The target was pyridoxamine 5'-phosphate oxidase from Rhodococcus.

Target sequence: MLRRMMTSGERHKFLAALHVGVIAVVRDGRAPLAVPVWYGYAPGGDVYVWTRRGSMKDRLIRIAGRYSLVVQDEQPPYRYVSVEGPAEFDETPSISDFRRLVRRYLPVDKVDQFVEREFDGRGIIIRMRPEHWHAVNYSESPGTFE

Starting binder sequence: SEEEEEKAFLKEFVAAMKEHPDEVKKIVKENPGLSLEDILQKIALKLGDEKGFLGVLFLPDEVVKEALGDAFFN

A model of the two together, with the target as the first chain:
């Protein structure tokens, strides 16, 4: 068995599990921007990414209207999920919106300090509706990437 | 549907909590001052990261509260 495509349920759980994602955004005249991000997601919902107003992510996603997110295992057995879709902007996200993203990545006792330091009114949330998925499990077959 | 998938995910989370009642009770008892969201974060991590249970933090509050029921909040 070479590689196996994930089922819908498998890919949703994988995306909801803890990963640092890589966002990819098209741009004119250069390779796409590809950078790591913290993101939020629940099965059946949208992807949420925090960024600073005026950042490269902000500017490029506004032009492109969509972005891709990739998450992966860093150790064997390898798996990855790539998902893309149209983006919408929350220009005035609440401190609650930011805190729930931070809760995903930091221990409970570090969340408030981080939020107090980093929530300064200059953030936005870019929400992406998952539209197209490519999700692969290599656990039964060491192989090439597609 | 997306709404059905949210409900199925929440049912799985609640079922996992019911399969580990002592761990859930311990987390609640040991953290009386924490918000619901902080308690849920601790429960989600304890019950299994590979199940994607941290995703509970990104569901609508009303959906989560309904699934957890009065027994958990009372």
């Amino acid at each position: 068995m070479l590689r196996r495509m994930m089922t819908s349920g498998e890919r949703h759980k994988f995306l909801a599990a803890l990963h640092v994602g890589v966002i990819a955004v098209v741009r004119d005249g250069r390779a796409p921007l590809a950078v790591p991000v913290w993101y939020g997601y629940a099965p059946g919902g949208d992807v949420y990414v925090w960024t600073r107003r005026g950042s490269m992510k902000d500017r490029l996603i506004r032009i492109a209207g969509r972005y891709s997110l990739v998450v992966q295992d860093e150790q064997p057995p390898y798996r990855y999920v790539s998902v893309e879709g149209p983006a919408e902007f929350d220009e005035t996200p609440s401190i609650s919106d930011f805190r729930r993203l931070v809760r995903r990545y930091l221990p409970v006792d570090k969340v408030d300090q981080f939020v107090e330091r980093e929530f300064d009114g200059r953030g936005i949330i870019i929400r992406m509706r998952p539209e197209h998925w490519h999700a692969v499990n290599y656990s039964e077959s060491p192989g090439t990437f597609e | 549907s997306e709404e059905e998938e949210e409900k199925a995910f929440l049912k799985e989370f609640v079922a996992a909590m019911k399969e580990h009642p002592d761990e859930v009770k311990k987390i609640v008892k040991e953290n009386p001052g924490l918000s619901l969201e902080d308690i849920l974060q601790k429960i989600a991590l304890k019950l299994g990261d590979e199940k994607g249970f941290l995703g509970v933090l990104f569901l609508p509050d009303e959906v989560v509260k309904e699934a957890l029921g009065d027994a958990f909040f009372n």

Nothing was measured in the lab, so every structure and outcome here is a computed prediction.

The first design combined p.Gln41Phe, p.Gly52Gln and p.Phe58Glu, and was predicted to diminish binding sharply. No reliable complex emerged. In the starting binder, Gln41 hydrogen-bonded to the backbone of target Arg103 and Leu106, Gly52 grazed the surface, and Phe58, on helix 4, nestled among target Gly40, Tyr41, Tyr48, Arg100 and Leu101. A charge in that largely nonpolar pocket was a plausible cost, though the mutations could not be separated.

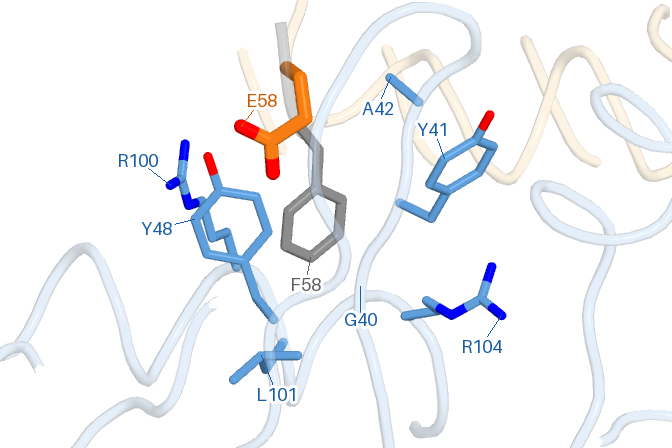
Mutation p.Phe58Glu overlaid on the earlier pose near target Tyr41, Tyr48 and Leu101, with the old side chain gray, the new one orange and target residues blue. Only one of the repeated predictions is pictured each time, with dashes for its possible hydrogen bonds; some don't hold up in repeat predictions, and the text doesn't count them.

With p.Glu37Arg, p.Leu57Tyr and p.Phe58Leu, predicted binding again fell steeply, and the binder could not be placed with confidence. Its Glu37 and Leu57 had both rested against target Arg103. The new arginine may have been repelled there, and leucine may have underfilled the phenylalanine's pocket.

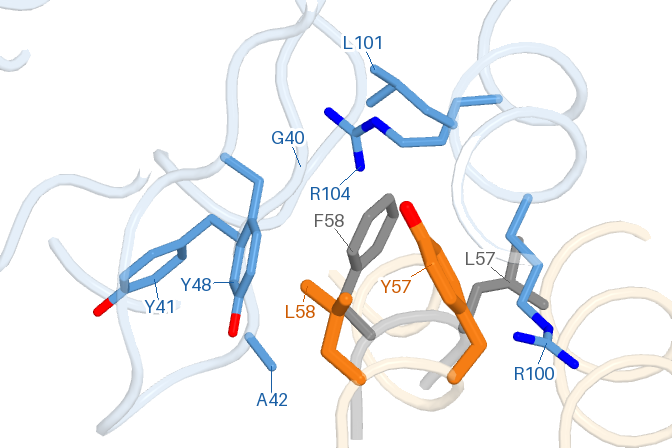
Mutations p.Phe58Leu and p.Leu57Tyr with target Tyr48, Arg100, Leu101 and Arg104.

Combining p.Phe9Lys, p.Glu37Arg and p.Leu54Phe was predicted to diminish binding greatly, leaving the docking uncertain. Binder Phe9, on helix 1, had lain against target Pro43, while Leu54 only brushed target Ala16, Leu18 and Arg104. Adding two positive charges opposite a basic surface probably hurt, and the larger residue 54 may have crowded its site.

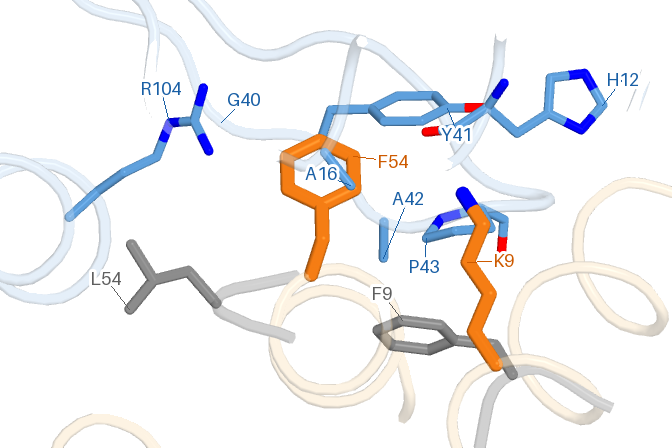
Mutations p.Leu54Phe and p.Phe9Lys overlaid on the earlier pose near target Ala16, Pro43 and Arg104.

The helix 3 mutations p.Glu37Asp, p.Asp38Gln and p.Gln41His left predicted binding essentially unchanged. Binder residue 38 gave up its salt bridge to target Arg103, but Asp37 now paired with both Arg99 and Arg103. Binder His41 kept the hydrogen bond to the Arg103 backbone and leaned on target Val108, though the Leu106 bond went. One acid seemed able to cover for its neighbor. The starting binder remained the current lead.

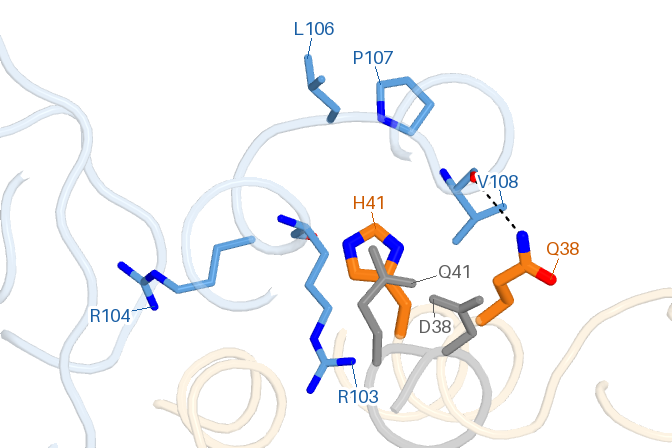
Mutations p.Gln41His and p.Asp38Gln with target Arg103, Leu106 and Val108.

A large drop in predicted binding followed p.Ser35Asp with p.Leu57Pro, and no dependable arrangement was found. Binder Ser35, in a loop, had scarcely reached target Arg103, whereas Leu57 sat against it. Proline lacks an amide hydrogen and may have distorted helix 4 right beside binder Phe58.

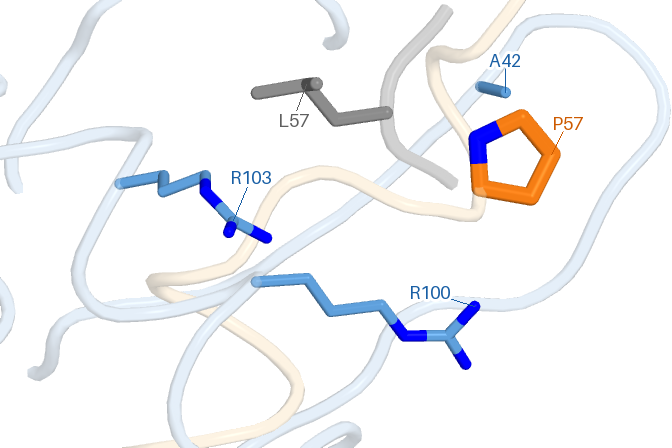
Mutation p.Leu57Pro overlaid on the earlier pose near target Ala42, Arg100 and Arg103.

The pair p.Gln41Asn and p.Leu54Val was predicted to diminish binding severely, with no trustworthy complex. Both side chains became shorter. Asparagine may have fallen short of the target backbone at Arg103 and Leu106, while β-branched valine is less suited to a helix than leucine.

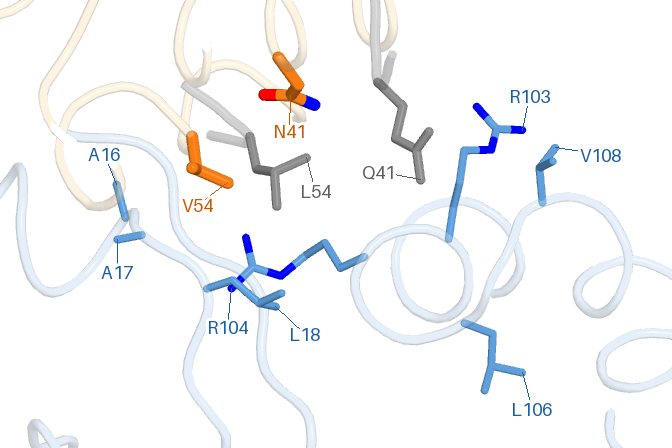
Mutations p.Leu54Val and p.Gln41Asn with target Leu18, Arg103, Arg104 and Leu106.

Next came p.Asp38Trp and p.Leu57Asp, which cut predicted binding heavily and left the binder's position unresolved. Tryptophan removed the binder's salt bridge to target Arg103, this time with no new acid at 37. Aspartate at 57 could not offer leucine's nonpolar contact with that arginine, which may have added to the loss.

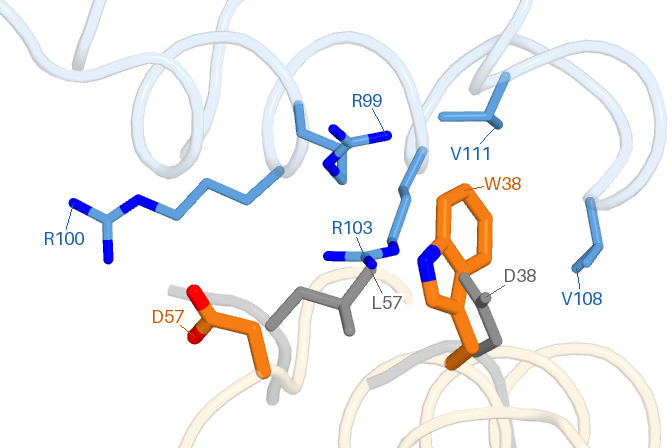
Mutations p.Leu57Asp and p.Asp38Trp overlaid on the earlier pose near target Arg100, Arg103 and Val108.

On its own, p.Glu5Asp was predicted to boost binding, and this design became the current lead. Glu5, on binder helix 1, had pressed against target His12 and Gly44, whereas the shorter aspartate only skimmed them and Pro43. The contacts did not explain the gain.

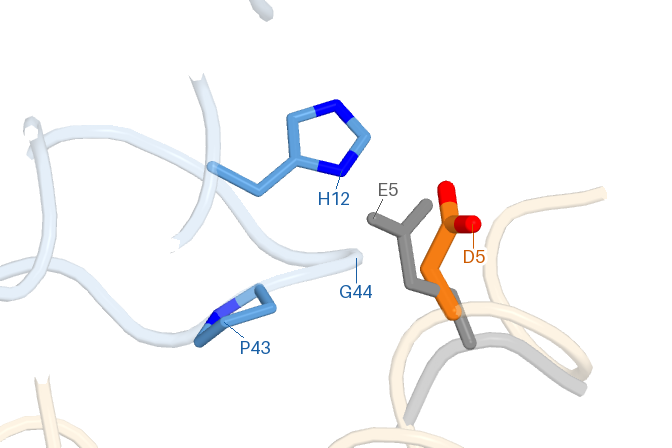
Mutation p.Glu5Asp with target His12, Pro43 and Gly44.

Adding p.Lys42Arg and p.Leu57Met diminished predicted binding. Binder Met57 traded leucine's contact with target Arg103 for a backbone hydrogen bond to Arg100, which also gained a salt bridge from binder Glu37. However, binder Arg42, Leu34 and Asp38 all drew away from target Val108, and Gln41 lost its bond to target Leu106. The loosening around Val108 may have outweighed the new polar contacts.

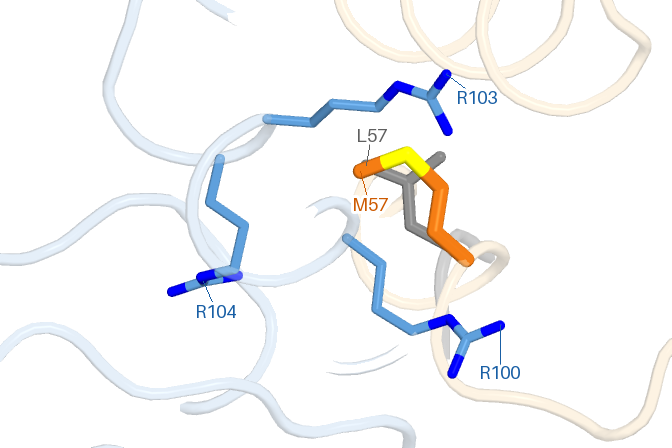
Mutation p.Leu57Met with target Arg100, Arg103 and Arg104.

Together, p.Glu2Arg and p.Leu59Tyr were predicted to boost binding, and both were carried into the current lead. Binder Glu2 had simply touched target Gly44. Arginine hydrogen-bonded to that glycine's backbone, lay along Gly45 and formed a salt bridge with Asp46, an acidic spot on a mostly basic site. Binder Tyr59 kept leucine's contact with target Ala42 and added a hydrogen bond to the Pro43 backbone. Both thus gripped the same target loop, and either could have driven the gain.

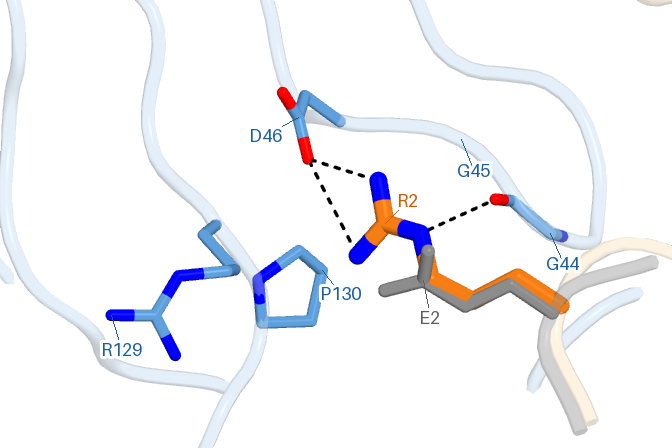
Mutation p.Glu2Arg with target Gly44, Gly45, Asp46 and Arg129.

Predicted binding dropped sharply with p.Phe58Glu and the reversion p.Tyr59Leu. Binder Glu58 stayed in the pocket and hydrogen-bonded to target Tyr48, but lost the ring's contacts with Leu101 and Arg104. Binder Leu59 hardly reached target Ala42 and could not bond to Pro43. One hydrogen bond probably did not repay the cost of burying a carboxylate.

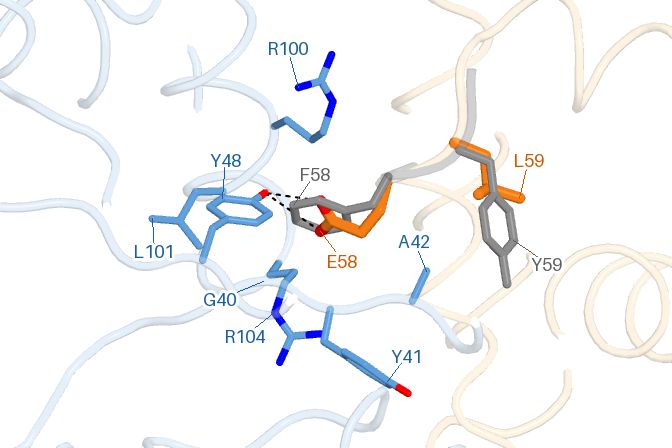
Mutations p.Phe58Glu and p.Tyr59Leu with target Ala42, Tyr48, Leu101 and Arg104.

The single mutation p.Phe9His was predicted to diminish binding. In the current lead, Phe9 spanned target Lys13 and Pro43, but histidine kept only the proline, and binder Glu12 also stopped packing against Lys13. The smaller, more polar ring seemed a poorer cover for the lysine's hydrocarbon stem.

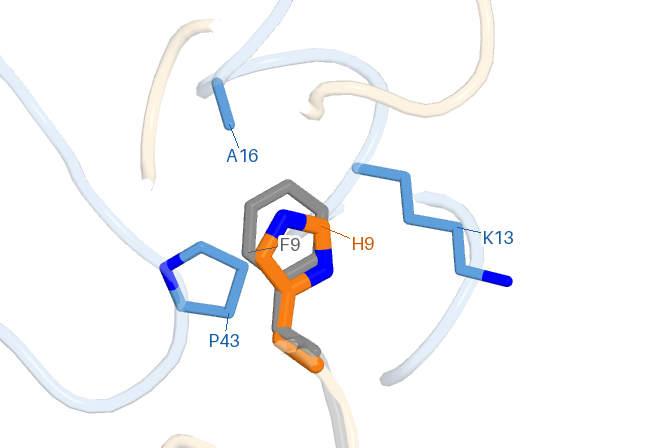
Mutation p.Phe9His with target Lys13, Ala16 and Pro43.

A design carrying p.Glu6Gln, p.Phe58Tyr and p.Tyr59Arg also diminished predicted binding. Binder Gln6, where glutamate had been marginal, gained a hydrogen bond to the backbone of target Gly44. Binder Tyr58 bonded to the backbone of target Leu101 but no longer packed against it or Arg104, and Arg59 found no lasting partner. The new hydrogen bonds apparently did not make up for the poorer packing and the lost hold on target Ala42 and Pro43.

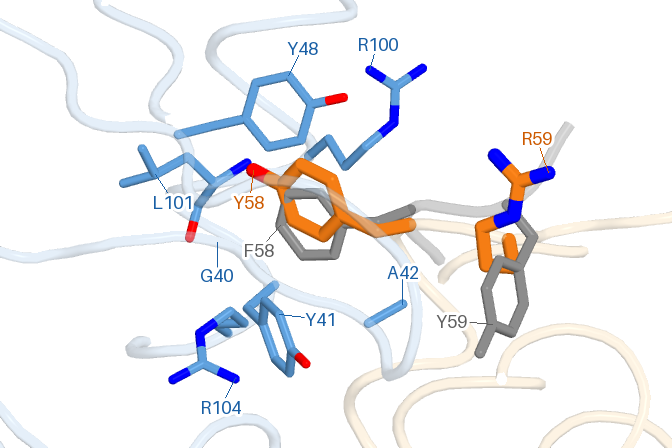
Mutations p.Phe58Tyr and p.Tyr59Arg with target Ala42, Tyr48, Leu101 and Arg104.

For p.Gln41Phe, p.Glu50Tyr and p.Phe58Glu, the prediction was a steep loss of binding with no settled complex. Binder Glu50, in a loop, had only grazed target Ala17, while Gln41 had hydrogen-bonded to target Arg103 and Leu106. Glutamate at 58 had now appeared in three much poorer designs and was the likeliest cause, leaving the effect of Phe41 open.

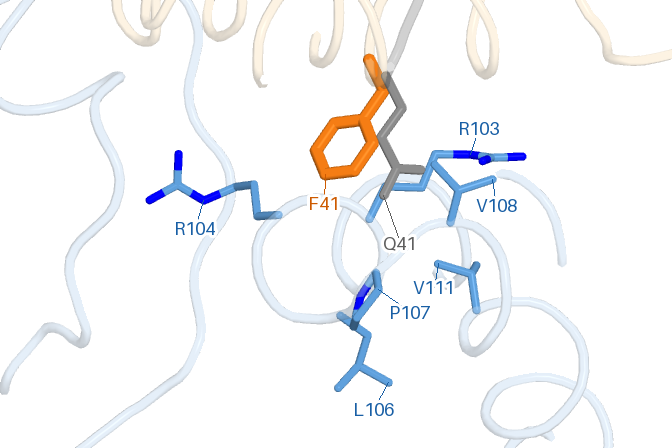
Mutation p.Gln41Phe overlaid on the earlier pose near target Arg103, Leu106 and Val108.

Pairing p.Gly55Trp with p.Tyr59Met was predicted to diminish binding drastically, and the docking became unreliable. Binder Gly55, on helix 4, lay just off target Tyr41 and Ala42, where there was probably no room for an indole. Methionine also lacked the hydroxyl with which binder Tyr59 could bond to the backbone of target Pro43.

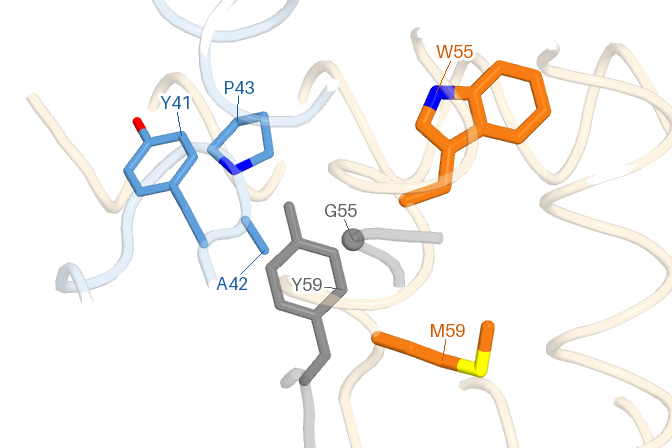
Mutations p.Tyr59Met and p.Gly55Trp overlaid on the earlier pose near target Tyr41, Ala42 and Pro43.

The combination of p.Pro21Lys, p.Gln41Phe and p.Leu54Met was predicted to boost binding and became the current lead. Binder residue 21, on helix 2, had no stable target contact before or after. Binder Phe41 gave up glutamine's hydrogen bonds but still lay against target Arg103 and Val108, and Met54 rested on target Arg104 as leucine had. Binder Asp38 left target Val108 and the like-charged Asp112 and gained a salt bridge with Arg99. No one mutation could be credited, but Phe41 was evidently tolerated with Phe58 intact.

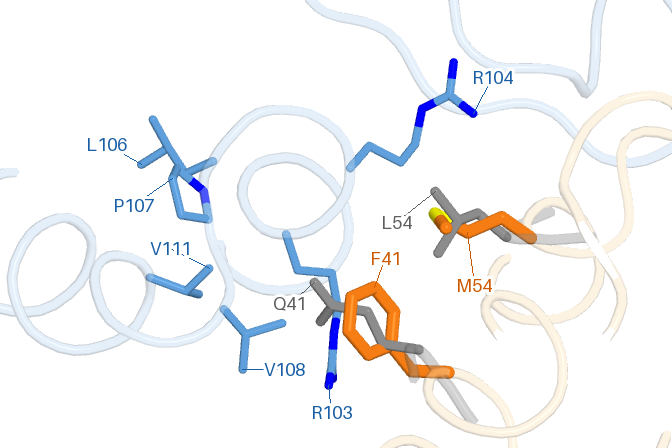
Mutations p.Gln41Phe and p.Leu54Met with target Arg103, Arg104 and Val108.

That design was the best overall, with a confidently modelled interface and far better predicted binding than the start. It carried p.Glu2Arg, p.Glu5Asp, p.Pro21Lys, p.Gln41Phe, p.Leu54Met and p.Leu59Tyr.

Final binder sequence: SREEDEKAFLKEFVAAMKEHKDEVKKIVKENPGLSLEDILFKIALKLGDEKGFMGVLFYPDEVVKEALGDAFFN

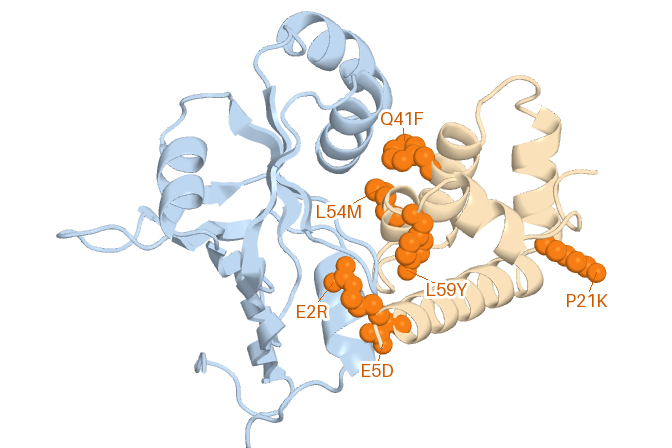
The whole final complex, with the target pale blue, the binder pale orange and side chains that differ from the start as orange spheres.

The predictions favored phenylalanine at binder position 58, filling the pocket lined by target Gly40, Tyr41, Tyr48, Arg100, Leu101 and Arg104. Every design that replaced it did worse, though always with other mutations present. Along target Ala42 to Asp46, they favored binder Tyr59 and Arg2, which could reach the exposed backbone and, for the arginine, Asp46. Single mutations supported binder Phe9 over histidine against target Lys13 and Pro43, and Asp5 over glutamate beside target His12.

Facing target Arg99, Arg100 and Arg103, the preference was for acids at binder positions 37 and 38, with leucine kept at 57. Binder position 41 accepted glutamine, histidine or phenylalanine near target Arg103 and Val108, and position 54 accepted leucine or methionine against target Arg104. The changes to avoid, mostly inferred from combined mutations, were a charge at binder 58, positive residues at 9 or 37, bulk at 55, and proline or aspartate at 57.